Substitutions in a minibinder for a Mur ligase domain

A binder at this site has to fit two kinds of surface at once. One is a stretch of helix bearing leucine, isoleucine and methionine side chains, and the other is a strand with backbone groups available for hydrogen bonding. The chemical problem is to cover the oily parts while giving partners to any polar groups that lose their water.

The target is a Mur ligase N-terminal catalytic domain-containing protein from the Terrabacteria group, possibly just one domain of it. All structures and changes in binding here are predictions, and none is a measurement.

Target sequence: MTYYFIGIKGSGMSSLAQIMHGLGYDVMGSDKNEHFFTEVELIKKGIKIVDFNADNIKENMIIVQGNAFNDDQKKW

Starting binder, 74 residues: MKYLIVLEFDNGIEFVLEVDSSAEFVQRFVEELKKNARRVELIELDDDITEEEFKELKKKYGKKNYDDFRIYVI

Folding the sequences together gives this model.
Amino acid sequence: MTYYFIGIKGSGMSSLAQIMHGLGYDVMGSDKNEHFFTEVELIKKGIKIVDFNADNIKENMIIVQGNAFNDDQKKW
Amino acid sequence: MKYLIVLEFDNGIEFVLEVDSSAEFVQRFVEELKKNARRVELIELDDDITEEEFKELKKKYGKKNYDDFRIYVI
């Protein structure tokens, strides 16, 4: 079971992702392909970061999404 | 059914998760989270809960500076 974080570089989002990864959960997520400081620890830990793309979503994923999001243009 | 899950890890960081899913999934999800979390609280939300009541509930169970997220199951 994979935990997929939409906007994984967000400060709260990256914190949860790193905690779950360190506990042995299968973790990945999407974000912009722009440098943001939170990516440093994610990359060091080997957490997979992909561009936003609906094709990244697979069966048996648990999707984690922030409460502040754009409802007129969904990003995955 | 809507659920609120309060999740705290050993470092004291707390997350509040909004989950709209089956009772069966949510029970398994909570059991899995309990294997590694310091505290997992599950609150079932009434169908007729108001937005104001929901905000108050999040404040009641969330500590200062919590992050809250929405959970989807694929």
């Amino acid at each position: 079971m994979t935990y997929y974080f939409i906007g994984i570089k967000g400060s709260g989002m990256s914190s949860l992702a790193q905690i779950m990864h360190g506990l042995g959960y299968d973790v990945m997520g999407s974000d912009k392909n722009e440098h943001f400081f939170t990516e440093v620890e994610l990359i060091k830990k080997g957490i997979k970061i992909v561009d936003f793309n609906a094709d990244n979503i697979k069966e048996n994923m648990i999707i984690v999404q922030g409460n502040a999001f754009n409802d007129d243009q969904k990003k995955w | 059914m809507k659920y609120l899950i309060v999740l705290e890890f050993d470092n004291g960081i707390e997350f509040v998760l909004e989950v709209d899913s089956s009772a069966e999934f949510v029970q398994r999800f909570v059991e899995e989270l309990k294997k590694n979390a310091r505290r997992v609280e599950l609150i079932e939300l009434d169908d007729d809960i108001t937005e104001e009541e929901f905000k108050e509930l999040k404040k009641k169970y969330g500590k200062k500076n919590y992050d809250d997220f929405r959970i989807y199951v694929i």

Each variant is built on, and compared with, the reference, meaning the best design so far. Substitutions are always in the binder, and residues belong to the binder unless assigned to the target.

Problem: What do Phe29Tyr and Glu32Ala do together in the first helix?

Solution: The variant is far less likely to bind, by the model. In the reference, Phe29 rests on target Tyr3 and Ile62, while Glu32 lies against target Tyr25 and hydrogen-bonds to it through its backbone. The variant has no dependable placement, so its contacts are unknown. Burying a hydroxyl or shortening residue 32 could each be costly.

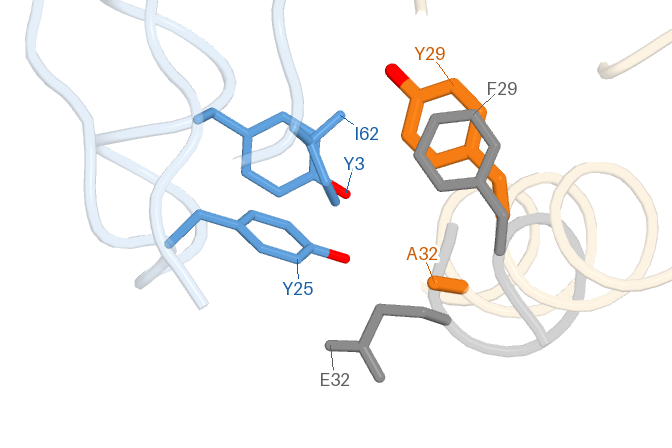
Phe29Tyr and Glu32Ala near target Tyr3, Tyr25 and Ile62, with old side chains in gray, new ones in orange and target residues in blue. The close-ups each come from a single predicted structure, whose polar contacts are dashed; the discussion ignores those that don't recur across predictions.

Problem: How does Phe29Tyr fare with Phe15Lys, in the second strand?

Solution: The model rates this pair less likely to bind. Phe15 covers target Ser15, Leu16 and Ile19, a mostly oily patch that would seem a poor home for lysine's charge. Again the complex is too uncertain to read. Both losing variants contain Tyr29, but neither tests it alone.

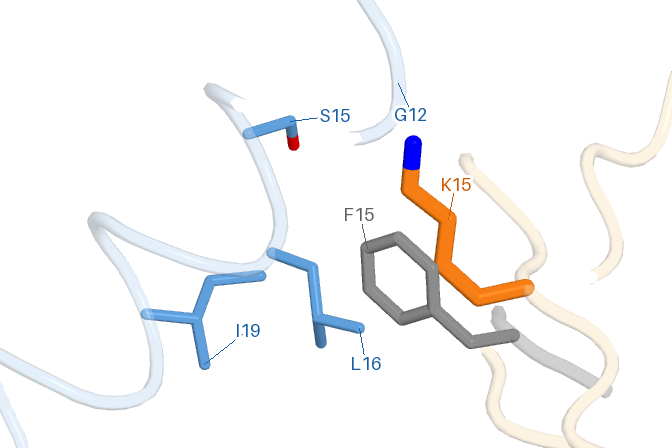
Phe15Lys beside target Gly12, Ser15, Leu16 and Ile19.

Problem: What comes of Ile74Asn, at the end of the fourth strand?

Solution: Predicted binding is about unchanged. Like isoleucine, asparagine touches target Ile57 and Ile63 and pairs with the backbone of target Met61. It gives up a backbone bond to target Asn60 and bonds to the backbone of target Lys58, a trade that may explain why a polar residue is tolerated.

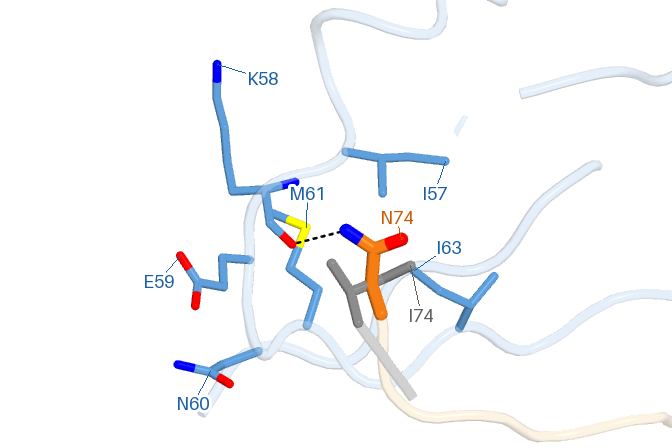
Ile74Asn among target Ile57, Lys58, Asn60, Met61 and Ile63.

Problem: What follows from combining Asn36Gln, Ile71Lys and Ile74Val?

Solution: By the model, binding becomes much less likely. In the reference, helix residue Asn36 touches target Leu23 and bonds to target Tyr25, while strand residues Ile71 and Ile74 meet target Val64 and Ile63, respectively. No reliable arrangement emerges for the variant. A charge facing valine is a plausible cause, though the other substitutions may contribute.

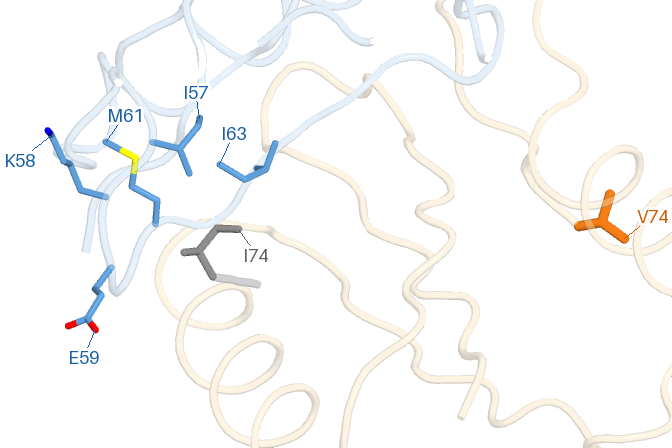
Ile74Val near target Ile57, Met61 and Ile63, with the variant laid onto the earlier design's pose.

Problem: What does Glu32Asp do by itself in the first helix?

Solution: It makes the design more likely to bind, by the model, and becomes the reference. Residue 32 still lies against target Tyr25, but the hydrogen bond now comes from its side chain instead of its backbone. The shorter acid probably places its carboxylate well for the tyrosine hydroxyl. The gain comes despite Phe9 and Phe29 losing some packing.

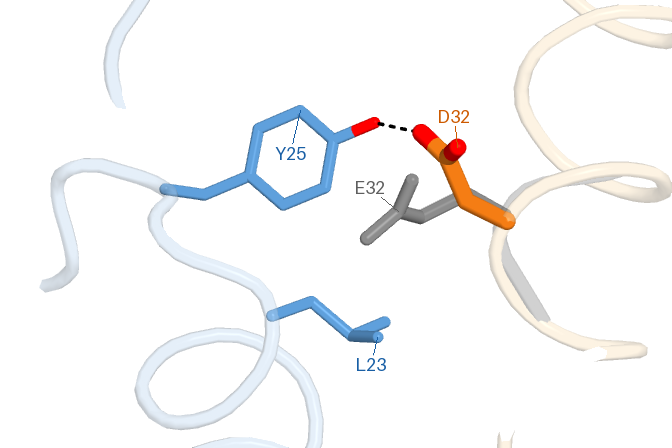
Glu32Asp beside target Leu23 and Tyr25, with the old binder laid onto the new pose.

Problem: With Asp32 carried forward, how do Phe15Leu and Lys34Ser fare?

Solution: This variant is less likely to bind in the prediction. Leu15 keeps the ring's contacts with target Gly12 and Leu16 but misses target Ser15, and Phe69 loses target Leu16. Helix residue 34 has no lasting target contact in either form. Thinner cover of the target helix may matter, as may serine's weaker preference for helices.

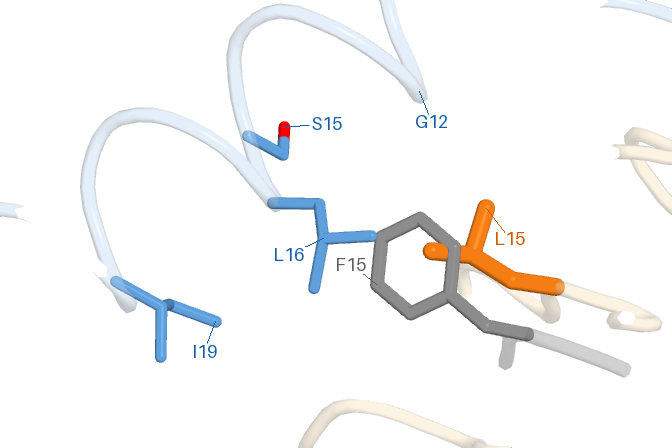
Phe15Leu beside target Gly12, Ser15, Leu16 and Ile19.

Problem: What is the effect of Lys55Arg in the second helix?

Solution: The modelled likelihood of binding stays about level. Neither side chain holds a contact with the target, and the positive charge is preserved, so the interface presumably notices little.

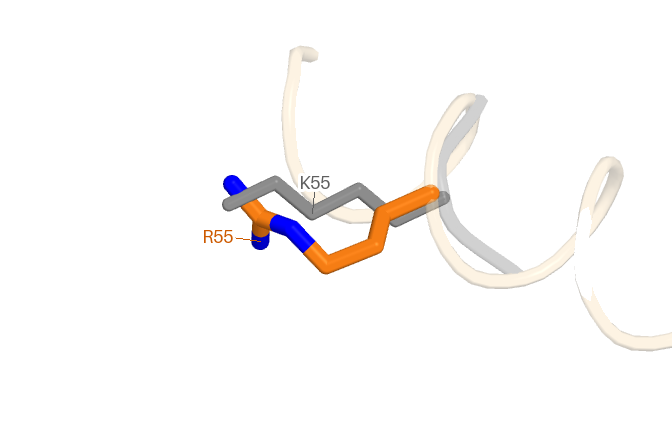
Lys55Arg, with no target residue close enough to draw.

Problem: What happens with Arg70Gln and Ile71Trp, neighbours in the fourth strand?

Solution: The model finds the variant far less likely to bind. Gln70 keeps the backbone pairing with target Gln65 and adds side-chain contact there, but arginine's hydrogen bond to target Asn67 and salt bridge to target Asp71 disappear. Where Ile71 touches only target Val64, tryptophan also reaches target Tyr3, Leu16, Met20 and Ile62. Meanwhile Asp32 leaves target Tyr25. The lost polar links, or crowding by the large ring, may outweigh the added packing.

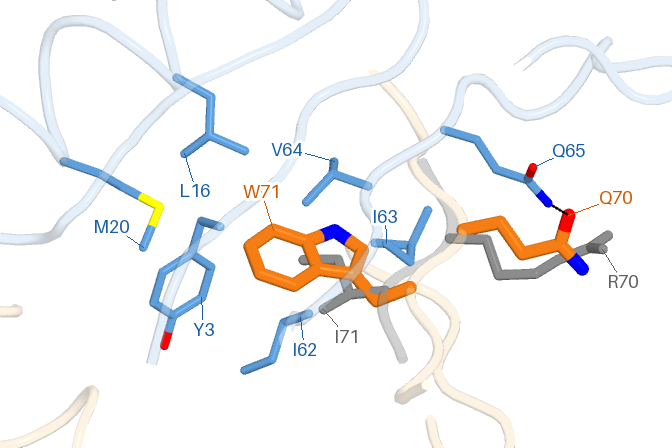
Arg70Gln and Ile71Trp among target Tyr3, Leu16, Met20, Ile62, Val64 and Gln65.

Problem: What results when Ile13Arg, in the second strand, joins Ile74Asn?

Solution: There is no clear change in predicted binding. Ile13 only grazes target Ser15, whereas arginine hydrogen-bonds to it and lies against target Ile19. Asn74 again bonds to the backbone of target Lys58, and Tyr72 loses its side-chain bond to target Gln65. These gains and losses may cancel.

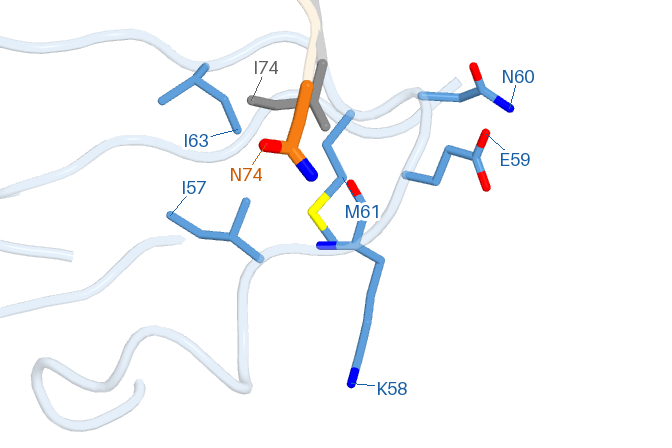
Ile74Asn near target Ile57, Lys58, Met61 and Ile63.

Problem: How do Phe9Leu, in the first strand, and Phe15Leu behave together?

Solution: The variant is about as likely to bind as the reference, by the model. Leu9 takes over the contact with target Ile19, and Leu15 again keeps target Gly12 and Leu16 while missing target Ser15. Leucine can evidently serve at both positions in this pairing, so the earlier loss cannot simply be assigned to Leu15.

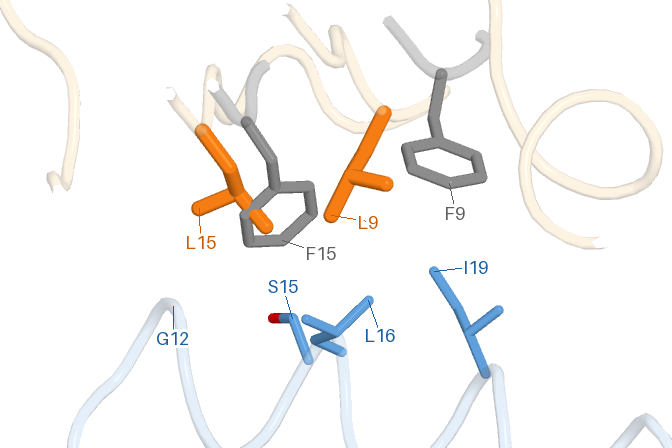
Phe9Leu and Phe15Leu against target Gly12, Ser15, Leu16 and Ile19.

Problem: What do Phe25Met, in the first helix, and Phe69Glu, in the fourth strand, bring?

Solution: The modelled chance of binding falls sharply. Phe69 fits among target Gly12, Met13, Leu16, Val64 and Gln65, while glutamate retains only the glycine. Met25 lets go of target Ile62. The binder shifts, losing hydrogen bonds to target Tyr25 and Asn67. Putting a charge in place of a well-surrounded ring looks the likelier cause, although it is not isolated.

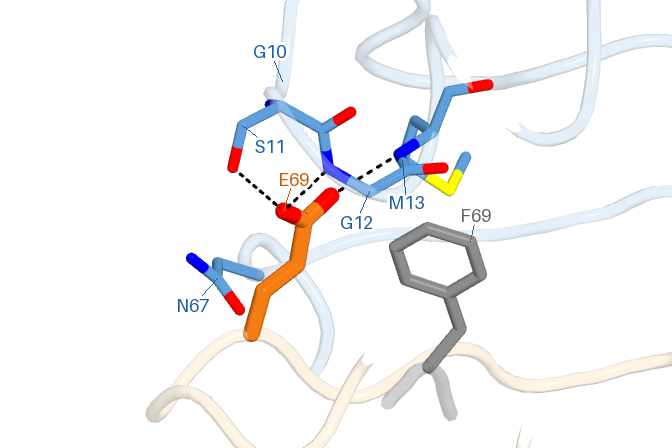
Phe69Glu near target Gly12, Met13 and Asn67, with the old binder laid onto the new pose.

Problem: What is the result of Val73Tyr and Ile74His at the binder's end?

Solution: By the model, binding is neither more nor less likely. Tyr73 keeps valine's contact with target Met1 and adds a hydrogen bond to target Asn60. His74 retains target Ile57, Ile63 and the Met61 pairing, and also meets target Lys58 and Asn60. The extra contacts bring no evident benefit, perhaps because this end is fairly exposed to water.

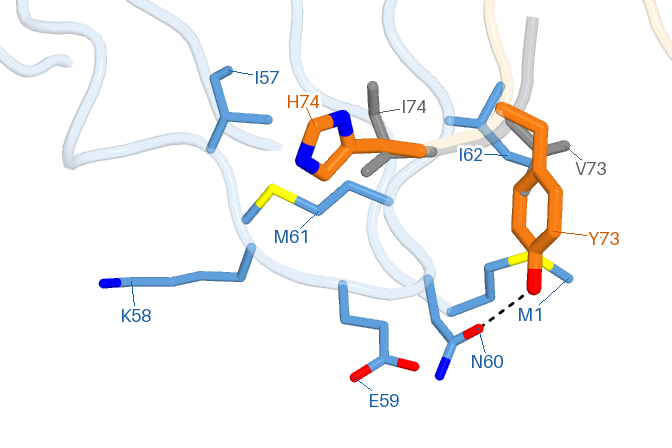
Val73Tyr and Ile74His near target Met1, Ile57, Lys58, Asn60 and Met61.

Problem: What does Tyr72His do by itself in the fourth strand?

Solution: It leaves the design less likely to bind, by the model. Histidine preserves the backbone pairing and packing with target Ile63, but loses both the packing and the hydrogen bond that tyrosine makes with target Gln65. The longer ring and its hydroxyl appear to supply useful reach.

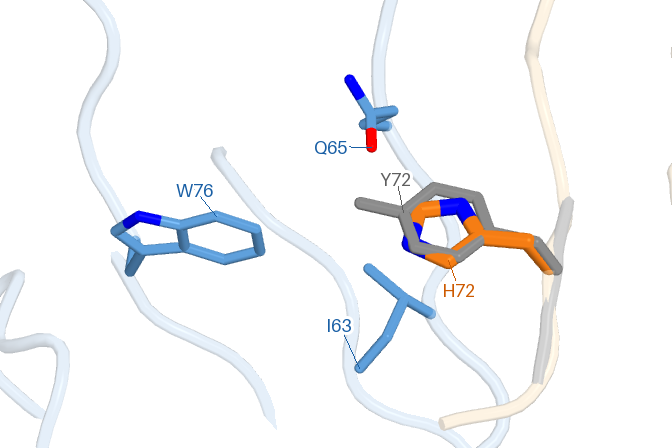
Tyr72His beside target Ile63, Gln65 and Trp76.

Problem: How does Ile13Arg fare with Asn36Met, in the first helix?

Solution: The model judges this variant more likely to bind, and it becomes the reference. Arg13 hydrogen-bonds to target Ser11 and lies against target Ser15. Met36 packs against target Leu23, which asparagine only brushes in the outgoing reference. A flexible, oily side chain should suit that leucine. Arg13 brings no net gain alongside Asn74, which hints at a role for Met36 without proving one.

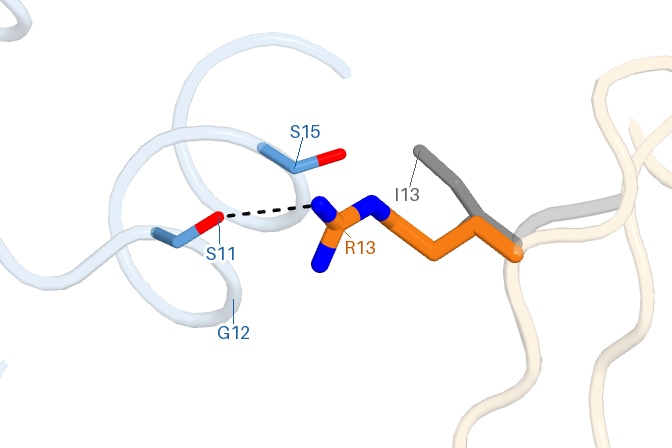
Ile13Arg beside target Ser11, Gly12 and Ser15.

Problem: With Arg13 and Met36 now in place, what do Phe69Ile and Ile74Asn do?

Solution: Binding is predicted to be less likely. Ile69 touches only target Met13, giving up the ring's contacts with target Gly12, Leu16, Val64 and Gln65. Asn74 makes its familiar bond to the backbone of target Lys58. Since Asn74 is neutral alone in the starting design, the missing ring is the stronger suspect, suggesting that shape matters here as well as oiliness.

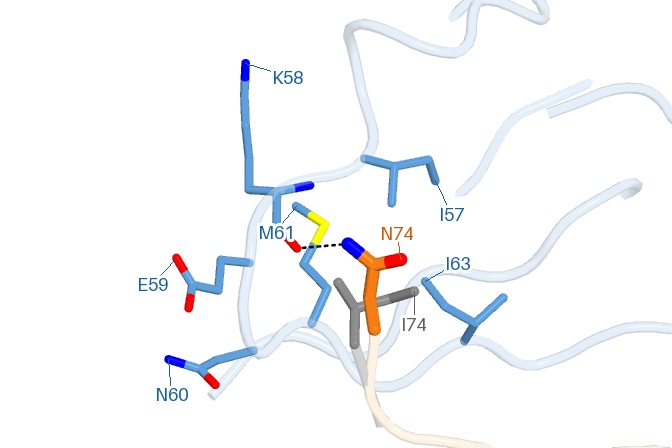
Ile74Asn beside target Ile57, Lys58, Asn60, Met61 and Ile63.

Problem: What comes of Phe29Leu, Phe54Ile and Gly62Ala together?

Solution: The combination is more likely to bind, by the model, and all three are carried into the new reference. Phe29 touches target Tyr3 and Met20, whereas leucine keeps only the methionine. Residue 54, in the second helix, and residue 62, in a loop, make no sustained target contact before or after. The contacts do not explain the gain, which might arise within the binder's own fold.

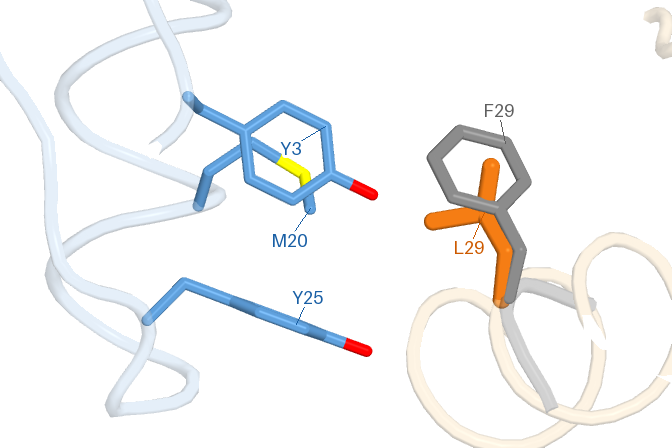
Phe29Leu near target Tyr3, Met20 and Tyr25.

Problem: How do Phe9Leu and Leu17Phe, in the first two strands, compare with this reference?

Solution: The prediction makes them less likely to bind. Leu9 still meets target Ile19, and Phe17 presses on target Leu16, which Leu17 scarcely reaches. However, Phe15 loses that same leucine and Lys35 loses target Leu23. The new ring may displace its neighbour instead of adding cover, though Leu9 could share the cost.

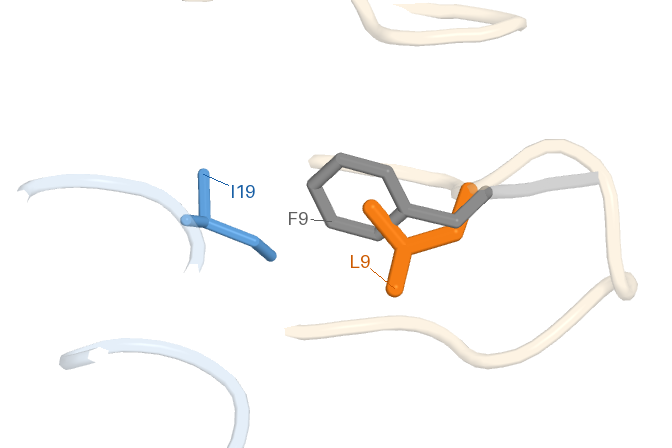
Phe9Leu beside target Ile19.

The best design overall carries Ile13Arg, Phe29Leu, Glu32Asp, Asn36Met, Phe54Ile and Gly62Ala. By the model it is far more likely to bind than the starting design, and its interface is predicted with confidence.

Final sequence: MKYLIVLEFDNGREFVLEVDSSAEFVQRLVEDLKKMARRVELIELDDDITEEEIKELKKKYAKKNYDDFRIYVI

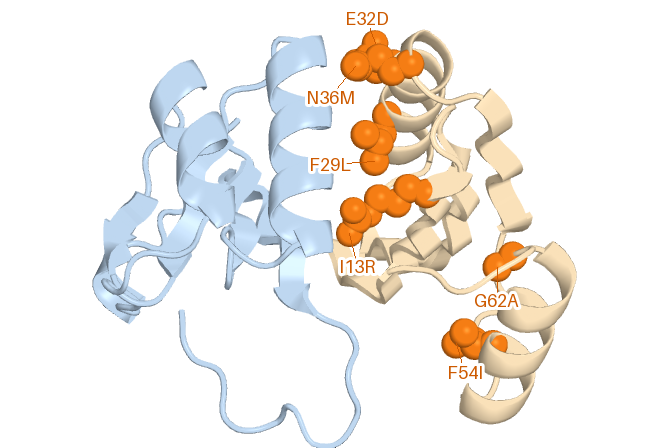
The final complex, with the target in pale blue, the binder in pale orange and side chains that differ from the start as orange spheres.

For this target, the predictions favor a binder strand that pairs its backbone with target Met61, Ile63, Gln65 and Asn67. Along it they favor phenylalanine at 69 to reach between the target's helix and strand, a modest hydrophobic residue at 71 against target Val64, and tyrosine at 72 to engage target Gln65. Arg70 is worth keeping for its bond to target Asn67, while positions 73 and 74 allow more variety.

Elsewhere, the predictions favor oily side chains at 9, 15, 25, 29 and 36, covering target Leu16, Ile19, Met20, Leu23 and Ile62. Polar groups fit where they have partners, as with Asp32 at target Tyr25 and Arg13 at target Ser11. Histidine at 72 is disfavored on its own. On the weaker evidence of combined substitutions, the model also argues against charges at 15, 69 and 71, isoleucine at 69, tyrosine at 29, and bulky rings at 17 and 71, even when those rings touch more of the target.